The target was the uncharacterized protein Rv0028 from Mycobacterium tuberculosis.

Target sequence: TDANPAFDTVHPSGHILVRSCRGGYMHSVSLSEAAMETDAETLAEAILLTADVSCLKALLEVRNEIVAAGHTPSAQVPTTDDLNVAIEKLLAHQLRRRNR

Starting nanobody binder, numbered sequentially along the chain: QVQLVESGGGLVQAGGSLRLSCAASGFISEILAMAWYRQAPGKQRELVAAITSNGKTIYADFVKGRFTISRGNAKNTVYLQMNSLSVEDTAVYYCATMLLLRPGSGGDYWGQGTQVTVSS

Predicted structure:
């Protein structure tokens, strides 16, 4: 069991996992061997989309903490709508095989 | 702990239909999306369809309008209506959830899967 919350996101392919820490800082990126068979541009897009969702999960937790403390989050803090848009983009993304 | 229970798989002839069901239970934070994936022997697991908490649906290109994902009355239930099935749809189908907070070490939650076998 983790001592801290982990804000993990897995790309729809199952081959990319991004973990962020509380506060939105990236902890790690994990790639399977199959991810290395993916076109480089497509892989980069997949990592970025997965990381965006991972980071936004962590930042939305910060937003929730601000509200729970009785304060109004600034406009700079991401919203549920921002996260939903990122999720839609991630879930629609597909990996393409390299050099066919 | 989150538990996913899939049902509705089975053997069906080509051209037939099946309806898959999945219910999530246990300690559940906000569910951001629910999805169906599939994996055929020797192939990589692939997304079939997903539905977000705000009702947006996403389908893989190979679905070609044959499958429909929908949510049940409870927010933690999802269905996959599968029509015009072909032999190429034979696979284990997995339900998955995306949660805002994930207890434990990470990764998506997956069910044990339900076998769909399409005969010619």
């Amino acid at each position: 069991t983790d001592a801290n919350p982990a804000f993990d996101t897995v790309h729809p392919s199952g081959h990319i996992l991004v973990r962020s820490c509380r506060g939105g800082y990236m902890h790690s990126v994990s790639l399977s061997e199959a991810a290395m068979e993916t076109d480089a541009e497509t892989l980069a897009e997949a990592i970025l989309l997965t990381a965006d969702v991972s980071c936004l999960k962590a930042l939305l937790e910060v937003r929730n903490e601000i509200v729970a403390a009785g304060h109004t989050p600034s406009a700079q803090v991401p919203t549920t709508d921002d996260l939903n848009v990122a999720i839609e983009k991630l879930l629609a993304h597909q990996l393409r095989r390299r050099n066919r | 702990q989150v538990q996913l229970v899939e049902s509705g798989g089975g053997l069906v002839q080509a051209g037939g239909s099946l309806r898959l069901s999945c219910a999530a239970s246990g300690f559940i934070s906000e569910i951001l999306a629910m999805a169906w994936y599939r994996q055929a022997p020797g192939k990589q697991r692939e997304l079939v369809a997903a539905i977000t908490s705000n009702g947006k649906t996403i389908y893989a290109d190979f679905v070609k309008g044959r499958f429909t994902i929908s949510r049940g009355n409870a927010k933690n239930t999802v269905y996959l209506q599968m029509n015009s099935l072909s032999v190429e749809d034979t696979a284990v189908y997995y339900c998955a959830t995306m949660l805002l907070l994930r207890p434990g070490s990470g990764g998506d939650y997956w069910g044990q899967g339900t076998q769909v076998t399409v005969s010619s």

All structures and binding effects described here were predicted by computation, not measured at the bench.

## Trial 1: Asn54Ser

Predicted binding by the Asn54Ser variant resembled that of the starting sequence. In the binder's CDR2, Asn54 had only grazed target Asn84 and Glu88. Serine hydrogen-bonded to Glu88, and the pose shifted, adding contacts through framework Tyr37 and Gln44. These brought no clear advantage, so the starting design remained the parent sequence.

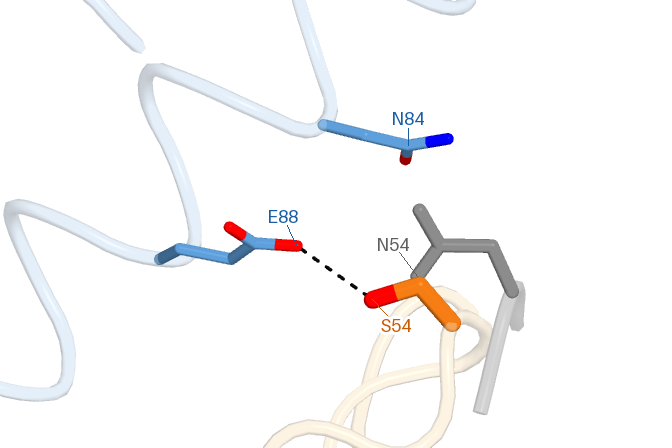
Asn54Ser near target Asn84 and Glu88, with the old side chain gray, the new one orange and target residues blue. Each close-up shows one of several predicted models, with close polar atoms joined by dashes; the text counts only contacts that most of the models share.

## Trial 2: Thr52Ile

After Thr52Ile, the binder showed a gain in predicted affinity over the parent sequence. This CDR2 threonine had scarcely reached target Ile87 and Glu88, whereas isoleucine packed against both and against Asn84. A larger, nonpolar side chain probably covered this helical face better. The mutation was carried forward.

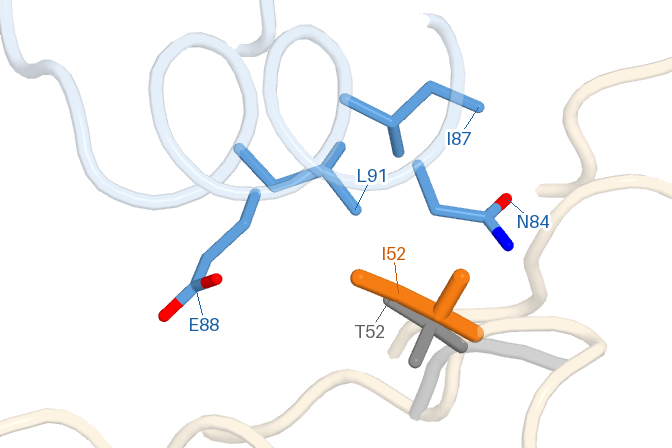
Thr52Ile with target Asn84, Ile87, Glu88 and Leu91.

## Trial 3: Asn54Ser/Gly106Ala

Asn54Ser/Gly106Ala weakened the modelled interaction with the target. In CDR3, Gly106 had brushed target Asp8 and Arg19, and alanine settled against Asp8 and Leu17. Meanwhile, Ser54 loosened the contact with target Asn84, and binder Ile58 lost target Leu91. Asn54Ser had been neutral alone, which cast suspicion on the alanine, but that test preceded Thr52Ile. Neither mutation was kept.

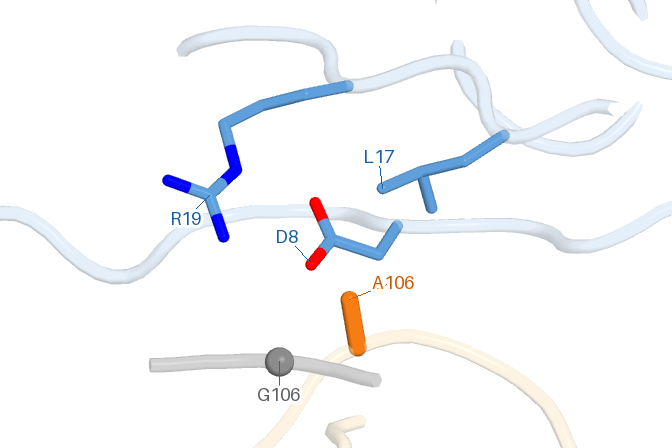
Gly106Ala with target Asp8, Leu17 and Arg19.

## Trial 4: Glu30Asp/Leu99Ala

With Glu30Asp/Leu99Ala, predicted binding improved. Position 30 in CDR1 made no lasting target contact before or after. In CDR3, Leu99 had a backbone hydrogen bond to target Lys57, which alanine only skimmed, while binder Ser53 gained a hydrogen bond to target Asn84. Contacts at the mutated sites did not explain the gain, which may have come from a subtle resettling of the loops. Both mutations entered the parent sequence, their separate contributions unknown.

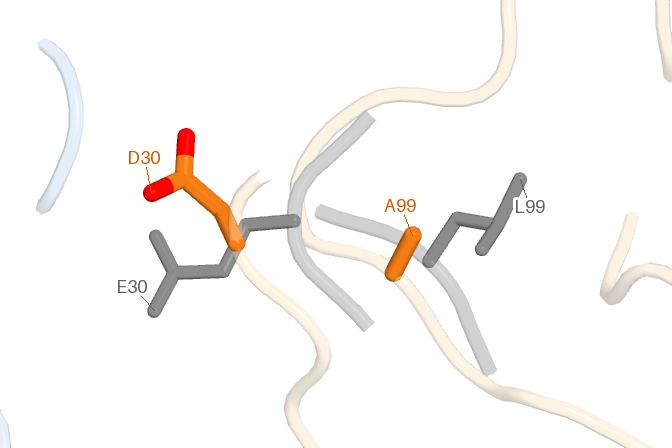
Glu30Asp and Leu99Ala, with no target residue near enough to be drawn.

## Trial 5: Leu32Ile/Ile58His

The Leu32Ile/Ile58His variant was predicted to engage the target far less strongly than the parent sequence did. Leu32 in CDR1 had rested on target Lys57, Leu83 and Ile87, and Ile58 in CDR2 on target Glu88, Leu91 and Ala92. The variant could not be placed reliably, leaving no new contacts to read. Altered branching at 32 or a polar ring at 58 could have disrupted this largely hydrophobic packing. Both were dropped.

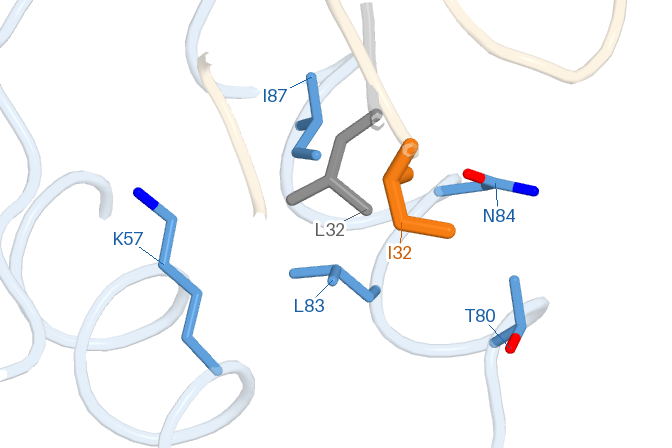
Leu32Ile with target Lys57, Leu83, Ile87 and their neighbours.

## Trial 6: Leu100Tyr

With Leu100Tyr, the complex was expected to form less readily. Leu100 in CDR3 had lain against target Lys57 and Leu60. Tyrosine kept Lys57, gave up Leu60, reached Phe7 and hydrogen-bonded to Glu61. However, the binder shifted, and its Leu32, Ile52 and Asn54 each lost some packing. Accommodating the ring apparently cost more than the new contacts returned, and leucine stayed.

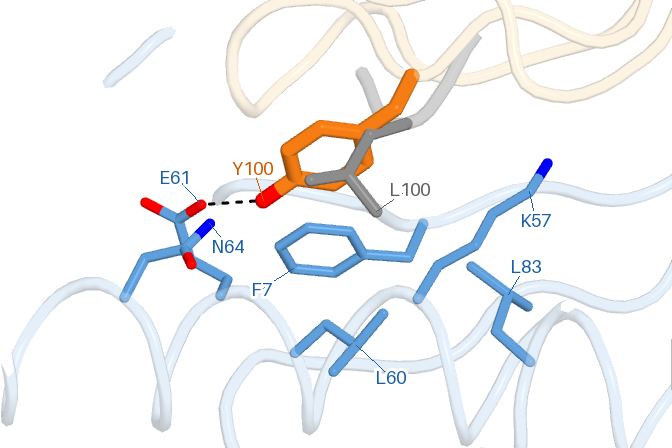
Leu100Tyr among target residues including Phe7, Lys57, Leu60 and Glu61.

## Trial 7: Ala33Phe/Met98Trp

Computed binding by the Ala33Phe/Met98Trp variant trailed far behind that of the parent sequence. Ala33 in CDR1 had lightly touched target Ile87 and Leu91, while Met98 in CDR3 had packed against target Lys57 and Ile87. No trustworthy pose emerged for the variant. The large aromatics may have overfilled the space around Ile87, though either could have been responsible alone. Neither was retained.

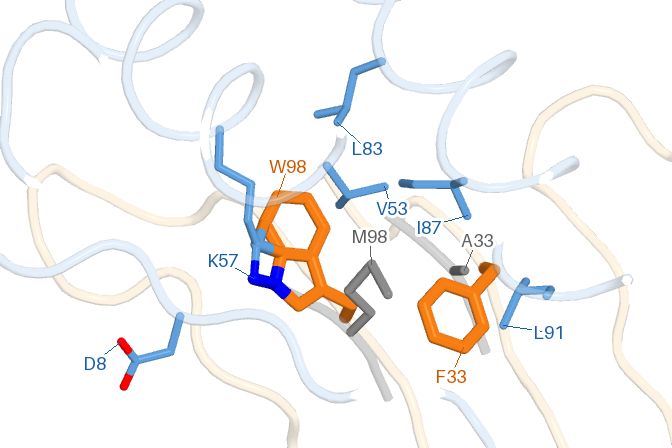
Ala33Phe and Met98Trp among target residues including Val53, Lys57, Ile87 and Leu91.

## Trial 8: Leu100Ile/Ser105Ile

After Leu100Ile/Ser105Ile, the binder showed a loss in predicted affinity relative to the parent sequence. Leu100 had contacted target Lys57 and Leu60, and Ser105 had grazed target Asp8, but neither CDR3 isoleucine held a steady contact. Binder Leu101 also lost target Phe7, although Gly104 gained a backbone hydrogen bond to target Glu61. Branching close to the backbone may have reshaped the loop. The parent sequence stood.

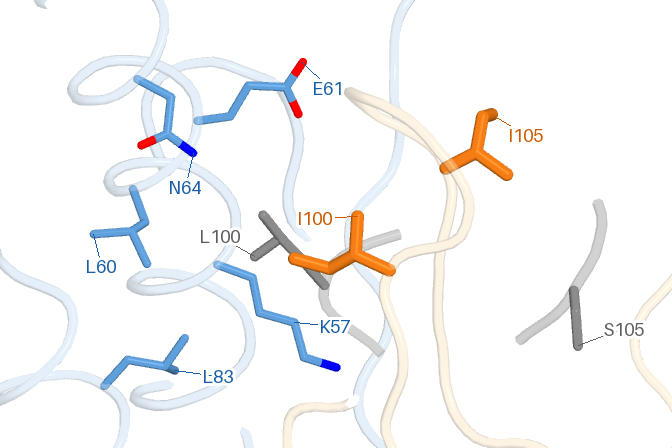
Leu100Ile and Ser105Ile with target Lys57, Leu60, Glu61, Asn64 and Leu83.

## Trial 9: Arg102Ser

Arg102Ser strengthened the predicted interaction with the target. The CDR3 arginine had made only glancing contact with target Ala6. Serine sat against Asp8, on a target strand, and hydrogen-bonded to its backbone, while the backbone of binder Gly107 also bonded to Asp8. The short polar side chain probably let the loop fit the strand more closely. Ser102 joined the parent sequence.

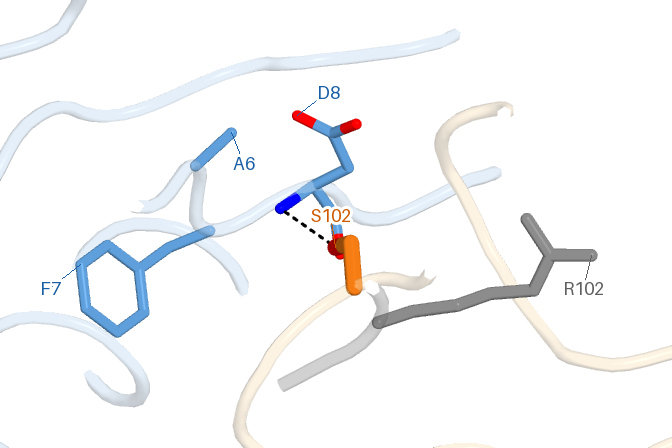
Arg102Ser with target Ala6, Phe7 and Asp8.

## Trial 10: Asn54Leu/Ile58Asn

With Asn54Leu/Ile58Asn, modelled binding suffered. In CDR2, Leu54 gave up the packing on target Asn84 and merely brushed Thr80. Asn58 kept target Glu88 but lost Leu91 and Ala92, nonpolar partners poorly suited to an amide. The pose also moved, separating binder Ile52 from target Ile87. Either mutation could have contributed, and both were discarded.

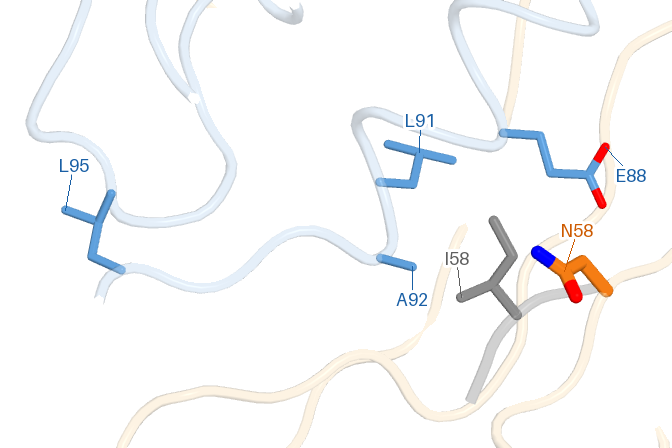
Ile58Asn with target Glu88, Leu91, Ala92 and Leu95.

## Trial 11: Asn54His

In the prediction, the Asn54His variant engaged the target less strongly than the parent sequence did. Histidine lay against target Asn84 as asparagine had, so the local contact did not explain the result. Farther away, binder Gln44 and Gly107 lost their hydrogen bonds to target His15 and Asp8, and binder Leu47 left target Leu91. The bulkier ring may have disturbed the overall fit. Asparagine stayed.

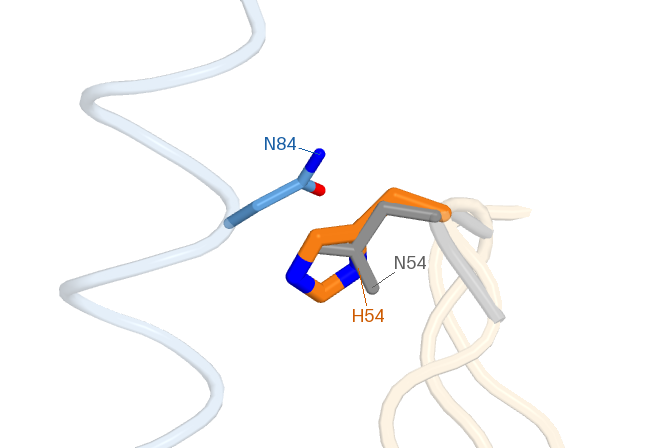
Asn54His beside target Asn84.

## Trial 12: Asn54Gln/Ser102His

With Asn54Gln/Ser102His, the complex was predicted to form less readily. Gln54 traded packing on target Asn84 for faint contacts with Thr80, Asp81 and Asn84. His102 preserved serine's interactions with target Asp8 and added Lys57, but binder Gly107 lost its bond to Asp8, and binder Ile58 lost target Leu91. Extra bulk at either site was a plausible cause, and neither mutation was kept.

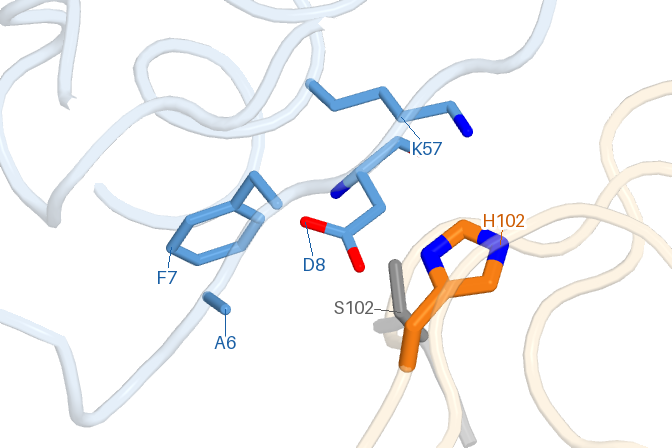
Ser102His with target Ala6, Phe7, Asp8 and Lys57.

## Trial 13: Gly106Leu

Gly106Leu weakened the computed interaction with the target. Where glycine had skimmed target Asp8 and Arg19, leucine packed against Leu17. Framework contacts rearranged, with binder Glu46 gaining a salt bridge to target Arg97, but binder Leu47 and Ser53 lost their contacts with target Leu91 and Asn84. As the earlier alanine variant had hinted, a side chain here seemed to disturb how the binder sat. Glycine was retained.

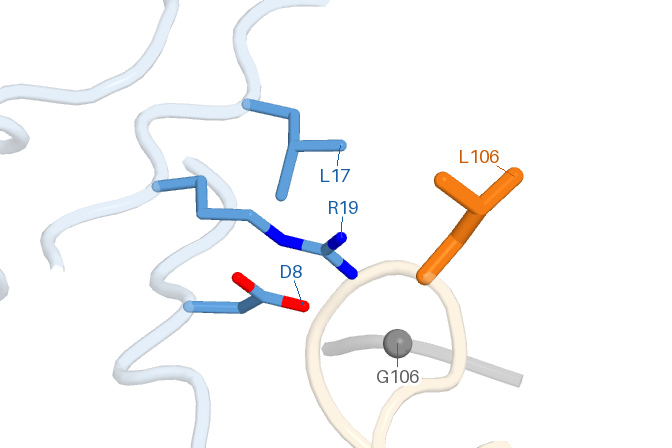
Gly106Leu with target Asp8, Leu17 and Arg19.

## Trial 14: Ile52Phe/Ile58Val

With Ile52Phe/Ile58Val, predicted binding suffered slightly. Phe52 covered target Asn84, Ile87 and Glu88 as isoleucine had, while the shorter Val58 held target Glu88 but no longer reached Leu91 or Ala92. Binder Ser53 and Asn54 also lost their hold on target Asn84. Keeping both mutated sites hydrophobic may have limited the cost, but the parent sequence remained in place.

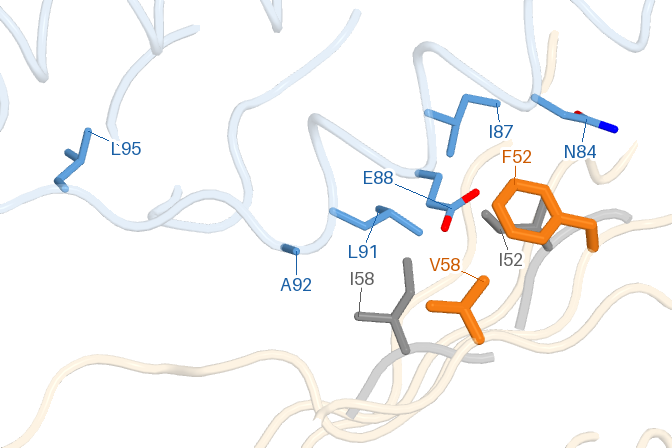
Ile52Phe and Ile58Val with target Asn84, Ile87, Glu88, Leu91, Ala92 and Leu95.

## Trial 15: Leu100Phe

Predicted binding by the Leu100Phe variant trailed that of the parent sequence. Phenylalanine retained leucine's contacts with target Lys57, Leu60 and Glu61 and added Phe7. Yet binder Met98 lost target Lys57, and framework Gln44 and Leu47 lost target His15 and Leu91. As with tyrosine, the ring appeared to gain local contact at the expense of the wider interface. It was not carried forward.

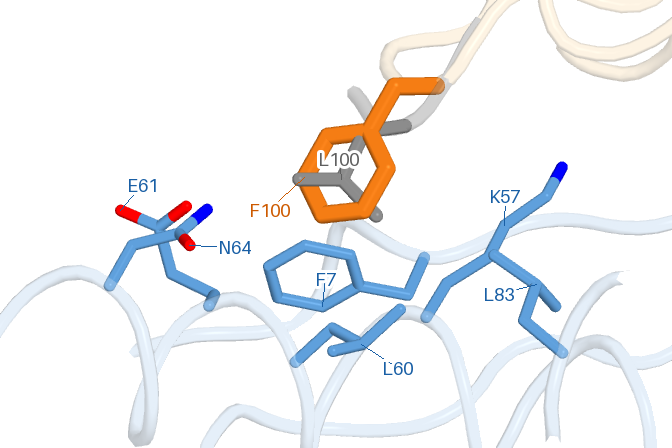
Leu100Phe among target residues including Phe7, Lys57, Leu60 and Glu61.

## Trial 16: Leu100Glu

After Leu100Glu, the binder showed a large loss in predicted affinity relative to the parent sequence. Glutamate abandoned target Leu60 and Glu61 and hardly touched Lys57, forming no salt bridge despite the opposite charge. The pose shifted, and binder Leu32 and Leu47 lost packing, although Asp108 picked up target Val10. A carboxylate was probably a poor match for nonpolar Leu60 and acidic Glu61. The mutation was dropped.

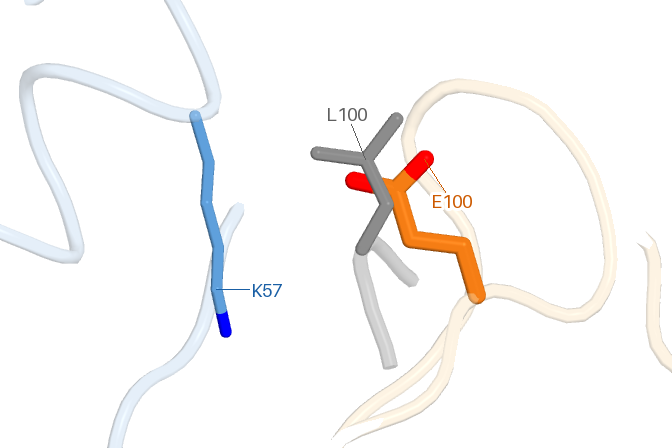
Leu100Glu near target Lys57, with the old binder superposed on the new pose.

## The resulting design

The best design was Glu30Asp/Thr52Ile/Leu99Ala/Arg102Ser, which was predicted to bind far better than the starting sequence and had a confidently modelled interface.

Final sequence: QVQLVESGGGLVQAGGSLRLSCAASGFISDILAMAWYRQAPGKQRELVAAIISNGKTIYADFVKGRFTISRGNAKNTVYLQMNSLSVEDTAVYYCATMALLSPGSGGDYWGQGTQVTVSS

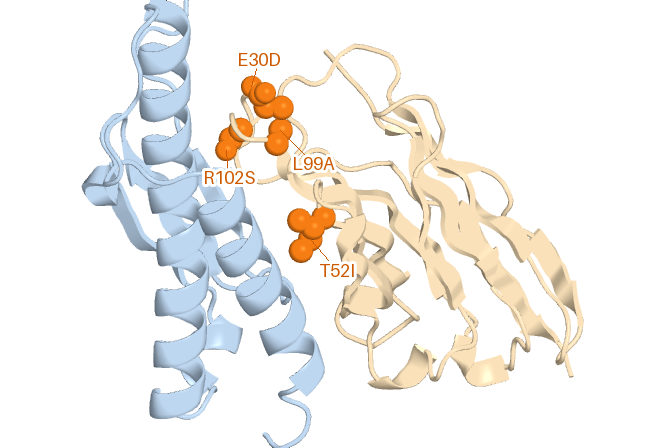
The final complex, with the target pale blue, the binder pale orange and the mutated side chains as orange spheres.

## What this target wants from a binder

The predictions favored medium-sized nonpolar side chains against the target's helices. Binder Leu32 and Met98 shared target Lys57 and Ile87, binder Ile52 covered target Asn84, Ile87 and Glu88, and binder Leu47 and Ile58 met target Leu91. Single mutations gave the clearest evidence: isoleucine was preferred to threonine at binder position 52, and leucine to tyrosine, phenylalanine and especially glutamate at 100.

Along the target's strand, they favored a CDR3 with Leu101 on target Phe7, a small polar Ser102 and the Gly107 backbone bonded to target Asp8, and glycine at 106. Compact polar residues also suited binder positions 53 and 54 beside target Asn84. Binder Lys56 formed a salt bridge with target Glu88, and framework Tyr37 and Gln44 met target Pro12 and His15.

The predictions argued against rings or negative charge at binder position 100 and added bulk at 54 or 106. Replacing Leu32 or Ile58, or putting aromatics at 33 and 98, also looked risky, though these were tested only in pairs. A new local contact was seldom favored when it came at the cost of established packing elsewhere.